Designing a minibinder against RsfS

The target is the bacterial ribosomal silencing factor RsfS.

Target sequence: MTSLEKSHLIREYADDMKALDIETLDIREKTSMADFFVICTGTSDVHVKAICEKVAEKLREHGIKPYRQTERTGDGGGWVLFDYGDVVFHVMQEEKRQFYDLESFWESLPKDPNLSLQESAPTEPVDAS

Starting binder sequence: PSPEVLEAILDFAEFELERYRDRFPGSEEAYRQLRRIVEDYARNMLEKHGYSLEEQDEVAREVLALVQ

Backbone model:
């Protein structure tokens, strides 16, 4: 299963659990450590955990297991993530999501020259004009 | 820097370090990416919250020491 297909499955199951504001960040040209982040919002700690449990259950049925599950708690609500290697799934309450601001960070990060192989246009020294 | 900003920076660094250790232990390229990403996040967060370049440099050194 490709990383893109995996990200689509995660989005589908998160949506089934009524996760809010499901976004996919394409970071293939930003780092070699992952292809996609899928980020969504749960409305409470219970909802965050329910989303995570359902998505993990469904991915396991497809033979997909995480490298690690990490949880952080504190003011502003919970944050749970599943590291599926080429795809990382984040479930956060809104305040924590806005404060960490991962989306703006990854969007603004310059492309890595080693990962963004700029296709050199064939040098066309001959311009017909 | 405020405790909340520092906590977010350190949480991000710990998360990226765990991913590196889980997936690519010993990889020179992945290690270079880890250091770049955690430093850039720290500087970005501090800049957005109005901290000086000197404060950014100090926190960046601390974060990079964590992932060494």
């Amino acid at each position: 299963m490709t990383s893109l297909e995996k990200s689509h499955l995660i989005r589908e199951y998160a949506d089934d659990m009524k996760a809010l504001d499901i976004e996919t960040l394409d970071i293939r040209e930003k780092t070699s450590m992952a292809d996609f982040f899928v980020i969504c919002t749960g409305t409470s700690d219970v909802h965050v955990k329910a989303i995570c449990e359902k998505v993990a259950e469904k991915l396991r049925e497809h033979g997909i297991k995480p490298y690690r599950q990490t949880e952080r708690t504190g003011d502003g609500g919970g944050w749970v993530l599943f590291d599926y290697g080429d795809v990382v799934f984040h479930v956060m309450q809104e305040e924590k999501r806005q404060f960490y601001d991962l989306e703006s960070f990854w969007e603004s990060l310059p492309k890595d020259p080693n990962l963004s192989l700029q296709e050199s246009a064939p040098t066309e020294p001959v311009d017909a004009s | 820097p405020s405790p909340e900003v520092l906590e977010a920076i350190l949480d991000f660094a710990e998360f990226e370090l765990e991913r590196y250790r889980d997936r690519f232990p010993g990889s020179e390229e992945a290690y270079r990416q880890l250091r770049r990403i955690v430093e850039d996040y720290a500087r970005n967060m501090l800049e957005k919250h109005g901290y000086s370049l000197e404060e950014q440099d100090e926190v960046a050194r601390e974060v990079l020491a964590l992932v060494q």

Every structure and every effect on binding described here is predicted by computation, not measured.

1. Problem: What does D22A, in the binder's first helix, do to the starting design? Solution: The variant ranks lower. Binder D22 forms a salt bridge with target R68 while lying near the like charge of target D83. Alanine makes no lasting contact with the target, so losing the bridge probably costs more than easing the repulsion returns. The starting sequence remains the working design.

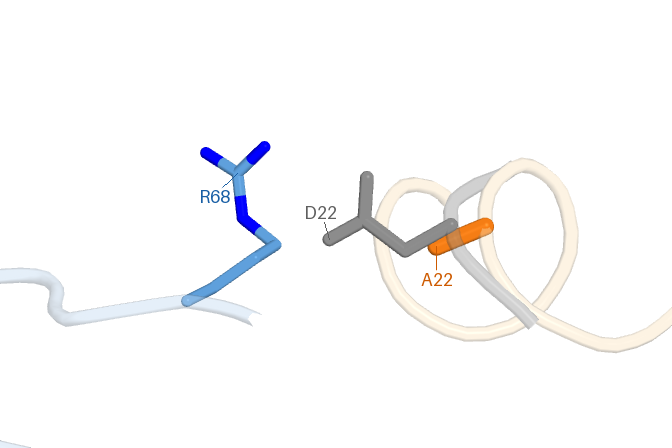
Binder edit D22A beside target R68, with the old side chain in gray, the new one in orange and the target in blue. In every panel, a dashed line is a polar contact in that particular model; the description keeps to bonds found in a majority of the models.

2. Problem: How does E16A, also in the first helix, fare? Solution: It is expected to hurt and is dropped. Binder E16 only grazes target M33, F37 and W106, and alanine has no steady partner there. Elsewhere, binder Q33 gains a hydrogen bond to target T31. These small changes do not explain the decline.

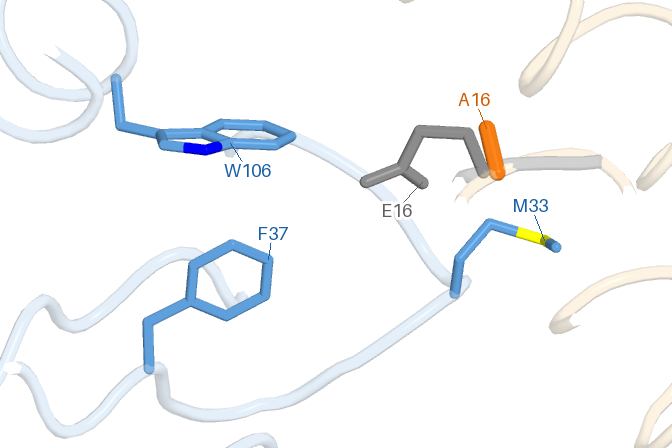
Binder edit E16A with target M33, F37 and W106.

3. Problem: What follows when F12V trades an aromatic ring in the first helix for a small branched side chain? Solution: This variant ranks higher and becomes the working design. Binder F12 rests against target L102, F105 and W106, whereas valine just brushes target Y100 and L102. The ring may crowd this hydrophobic patch, although the contacts alone do not show why less contact is favored.

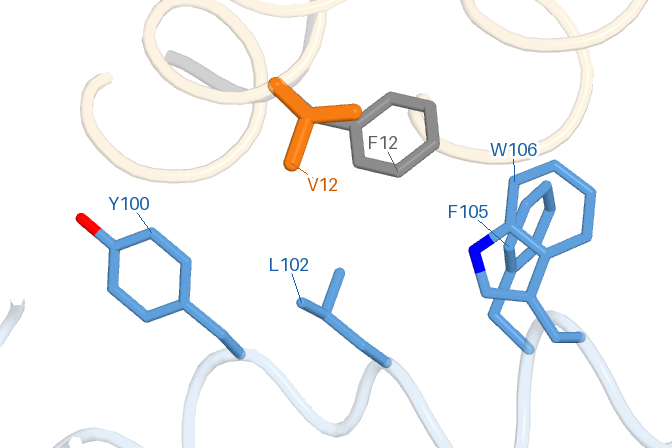
Binder edit F12V among target Y100, L102, F105 and W106.

4. Problem: What is the effect of F24S, in the loop after the binder's first helix? Solution: The ranking hardly moves, and the edit is not kept. Binder F24 leans on target M33, which the small, polar serine scarcely reaches. That hydrophobic contact appears to contribute little.

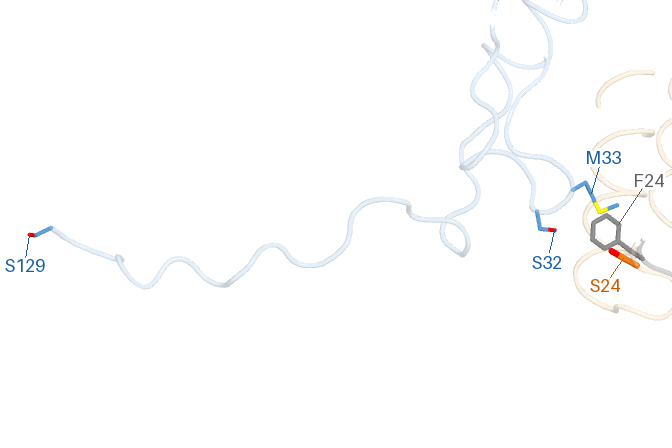
Binder edit F24S near target S32 and M33.

5. Problem: E18R reverses a charge on the first helix. Where does it rank? Solution: It comes out about level with the working design, which stays as it is. Binder E18 lies against target R68 and forms a salt bridge with target R72. Arginine still touches target R68, now as a like charge, and bridges to target E71 instead. With both charges available on this part of the target, one pairing may substitute for the other.

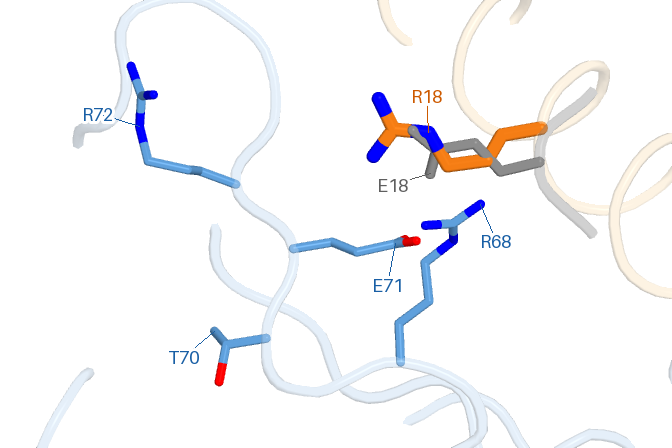
Binder edit E18R with target R68, T70, E71 and R72.

6. Problem: How does K48L, in the binder's second helix, compare? Solution: It is expected neither to help nor to hurt, so lysine stays. Binder K48 makes a salt bridge with target D101, while leucine has only a glancing contact with it. The bridge seems dispensable here, as is common when water competes for surface charges.

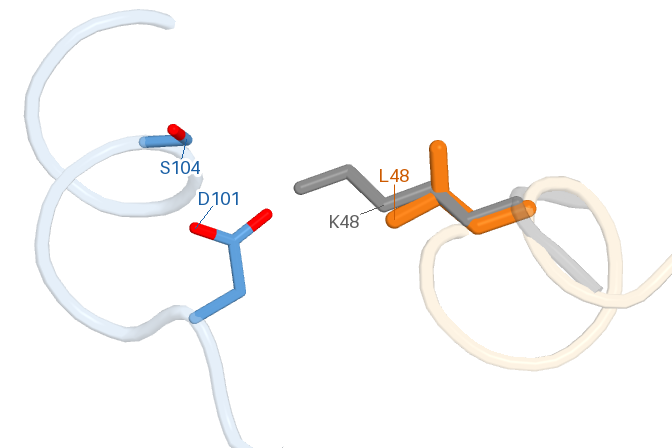
Binder edit K48L beside target D101 and S104.

7. Problem: What happens when D11N removes a negative charge from the first helix? Solution: The variant ranks about the same and is set aside. Binder D11 touches target R72 and Y100 and hydrogen bonds to the latter. Asparagine gives up the arginine contact but preserves the interactions with the tyrosine, against which binder V12 now also settles. A neutral hydrogen bonding group of similar shape apparently serves as well as the acid.

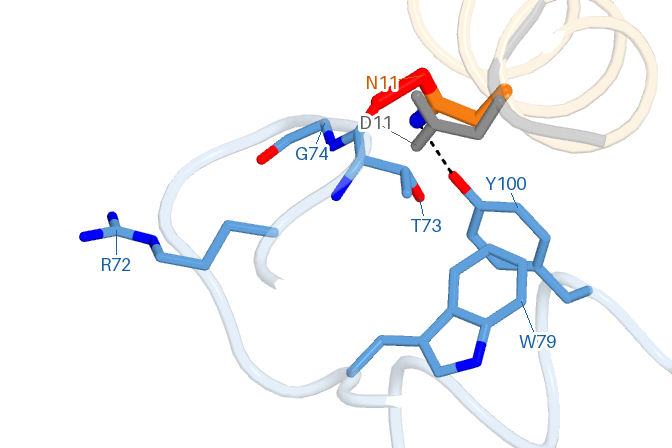
Binder edit D11N with target R72, W79 and Y100.

8. Problem: What does R19W, in the first helix, do? Solution: It ranks far lower and is discarded. Binder R19 hydrogen bonds to the backbone of target M33 and G85, lies along target D83 and V88, and forms a salt bridge with that aspartate. Tryptophan replaces this network with contacts to target M33 and A34, while binder Q33 gains hydrogen bonds to target S32. A plausible reading is that the bulky, rigid ring fits poorly among the polar groups that a flexible arginine can reach.

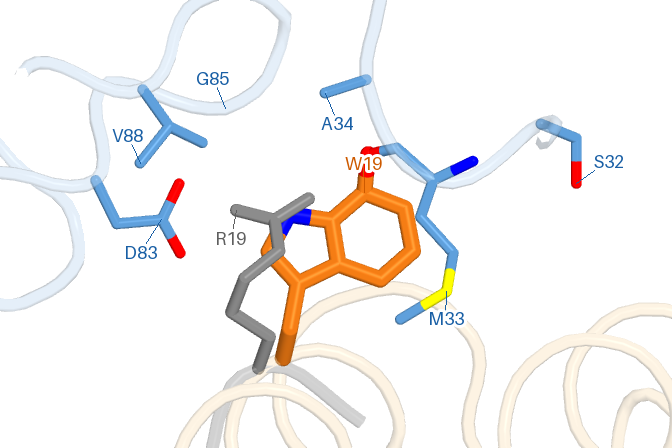
Binder edit R19W among target M33, A34, D83, G85 and V88.

9. Problem: F24Y adds a hydroxyl to the ring in the binder's loop. What is the result? Solution: There is no appreciable change in rank, and phenylalanine is retained. Tyrosine sits against target M33 just as binder F24 does. Together with the serine variant, this suggests a position tolerant of changes in size and polarity.

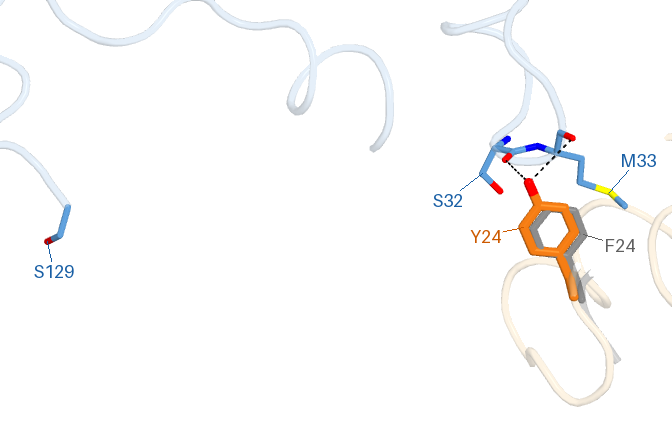
Binder edit F24Y near target S32 and M33.

10. Problem: How does the design respond to M45D in the second helix? Solution: The edit is expected to hurt and is not carried forward. Binder M45 nestles against target F99, which aspartate hardly meets. Binder H49 also loses target F99 and binder Y41 loses target L102, although binder R19 picks up contact with target M33. A short, charged side chain is probably a poor partner for the aromatic ring, and it seems to loosen the neighboring hydrophobic contacts.

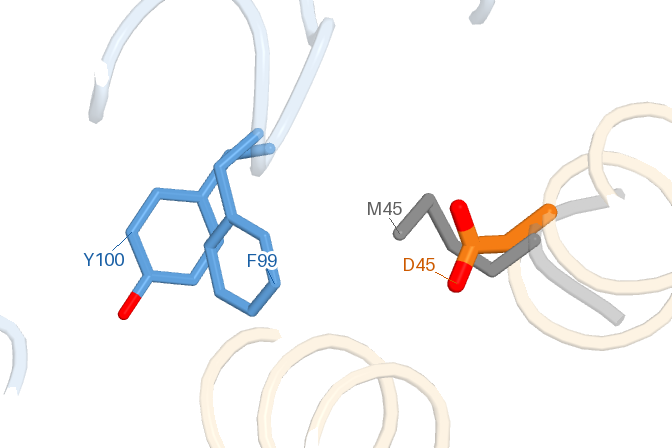
Binder edit M45D beside target F99 and Y100.

11. Problem: Where does Y41E, one turn earlier in that helix, rank? Solution: Far lower than the working design, so tyrosine stays. Binder Y41 fits its ring against target L102 and F105 and hydrogen bonds to the backbone of target Y100. Glutamate keeps only the contact with target F105, and binder E4 parts from target F99. Binder D11 gains a backbone hydrogen bond with target R72 and binder V12 meets target Y100, but these evidently do not compensate. The likely cost is exchanging a well-anchored ring for a charge on a hydrophobic surface.

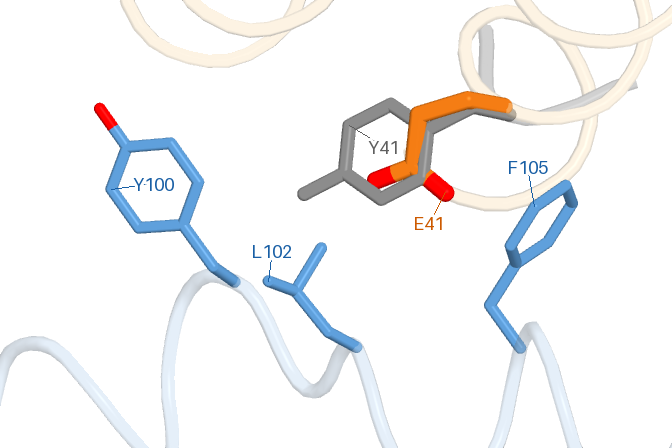
Binder edit Y41E with target Y100, L102 and F105.

12. Problem: What comes of reversing a first-helix charge with R19E? Solution: The rank is essentially unchanged, and the edit is not adopted. Glutamate lacks binder R19's salt bridge to target D83 and its hydrogen bonds to the target backbone. It touches target M33, which binder Q33 no longer rests on, and brings a like charge near target D83. The contacts do not explain this tolerance. It does suggest that tryptophan's large penalty comes more from bulk or shape than from the loss of arginine's bonds.

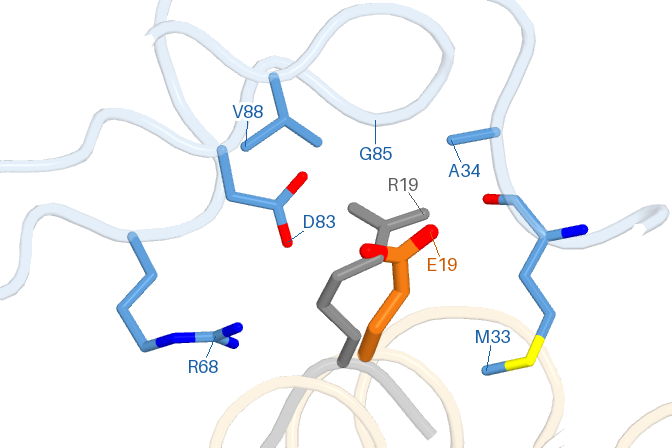
Binder edit R19E among target M33, D83, G85 and V88.

13. Problem: E16G removes a side chain from the first helix altogether. How does it fare? Solution: It ranks alongside the working design, which keeps glutamate. The faint contacts of binder E16 with target M33 and W106 disappear, consistent with a small role at the interface. They do not reveal why glycine, usually unfavorable in a helix, is tolerated when alanine ranks lower, though the alanine comparison predates F12V.

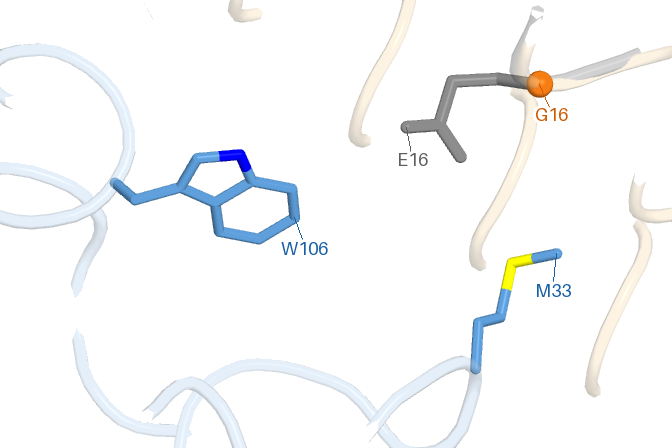
Binder edit E16G near target M33 and W106.

14. Problem: What is the effect of N44F in the second helix? Solution: It is expected to help, and it joins F12V in the working design. Binder N44 contacts only target F105, whereas phenylalanine spreads across target D101, S104 and F105. Nearby, binder K48 gains a hydrogen bond to the backbone of target Q98. The larger, nonpolar ring probably covers the edge of the hydrophobic patch more fully than the small amide can.

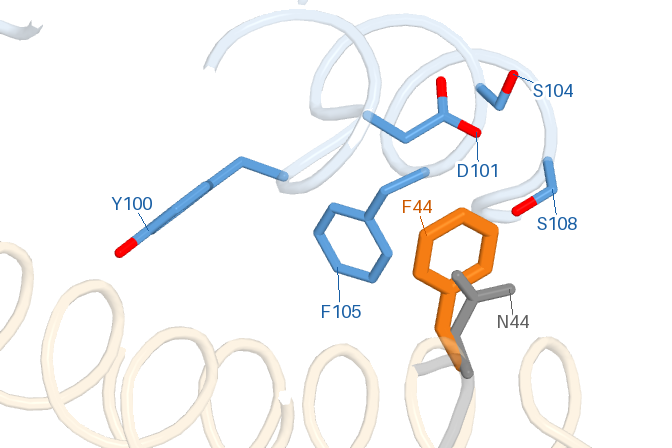
Binder edit N44F with target D101, S104 and F105.

15. Problem: How does Q33D, earlier in the second helix, compare with this working design? Solution: The two rank about equally, and glutamine is kept. Binder Q33 touches target T31 and M33 and hydrogen bonds to target T31 and D112. Aspartate preserves the interactions with target T31 and M33 and adds hydrogen bonds to target S32, but faces target D112 as a like charge. Meanwhile, binder E29 is no longer close to that same acid. The gains and losses may simply cancel.

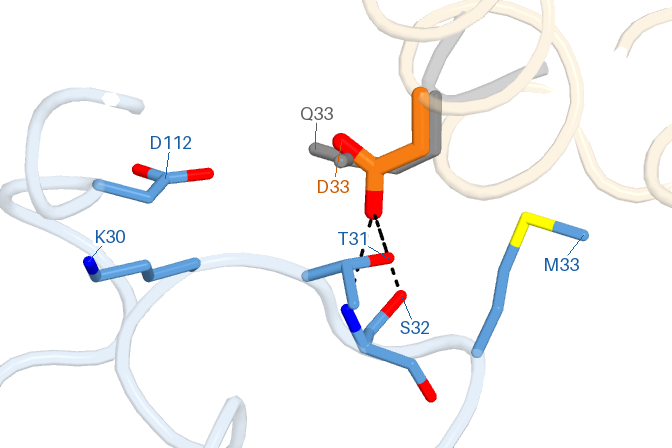
Binder edit Q33D among target T31, S32, M33 and D112.

16. Problem: What does E16I, a hydrophobic replacement in the first helix, do? Solution: The variant ranks lower and is dropped. Isoleucine sits against target M33, which binder E16 only skims. However, binder R23 loses its hydrogen bond to the backbone of target M33, and binder Q33 trades its bond to target D112 for one to target S32. Binder E29 also ceases to lie near target D112. Disturbing the nearby hydrogen bonds may outweigh the added contact, but no single explanation from the contacts covers alanine, glycine and isoleucine here.

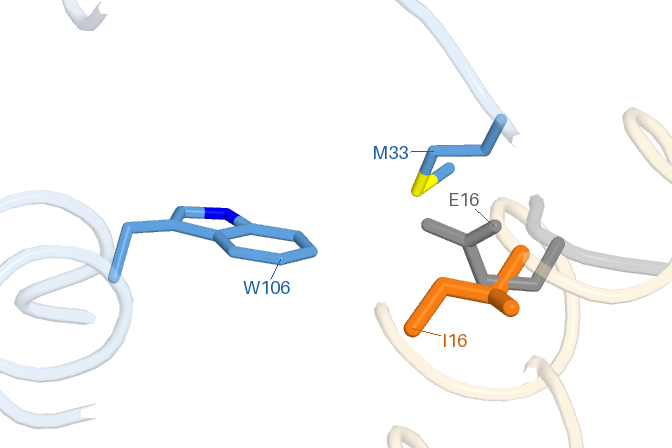
Binder edit E16I near target M33 and W106.

The best design overall carries F12V and N44F. It ranks far higher than the starting design, and its interface is predicted with confidence.

Final binder sequence: PSPEVLEAILDVAEFELERYRDRFPGSEEAYRQLRRIVEDYARFMLEKHGYSLEEQDEVAREVLALVQ

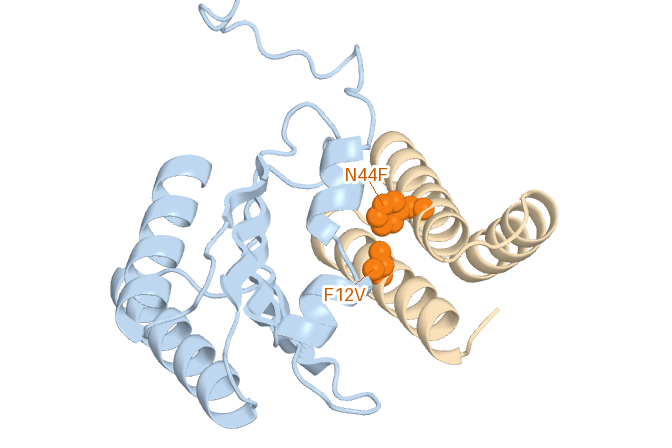
The whole final complex, with the target in pale blue, the binder in pale orange and the side chains from F12V and N44F as orange spheres.

The predictions favor a binder that covers the hydrophobic patch formed by target F99, Y100, L102 and F105 with well-sized, largely nonpolar side chains. On the binder, that means tyrosine at 41, offering both a ring and a hydrogen bond to the target backbone, phenylalanine at 44 and methionine at 45. At binder position 12, the smaller valine is preferred to phenylalanine. Acidic replacements at 41 and 45 are best avoided, especially at 41.

Along the binder's first helix, the predictions favor keeping an acid at 22 to pair with target R68. Binder position 19 accepts flexible arginine or glutamate, but bulky tryptophan is expected to hurt greatly. At binder position 16, glutamate or glycine is preferable to alanine or isoleucine, for reasons that remain unclear. Binder F15 also lies against target F37, L81, V88 and H90, though no variant tests its importance. Binder positions 11, 18, 24, 33 and 48 tolerate the replacements tried and appear to offer the most freedom.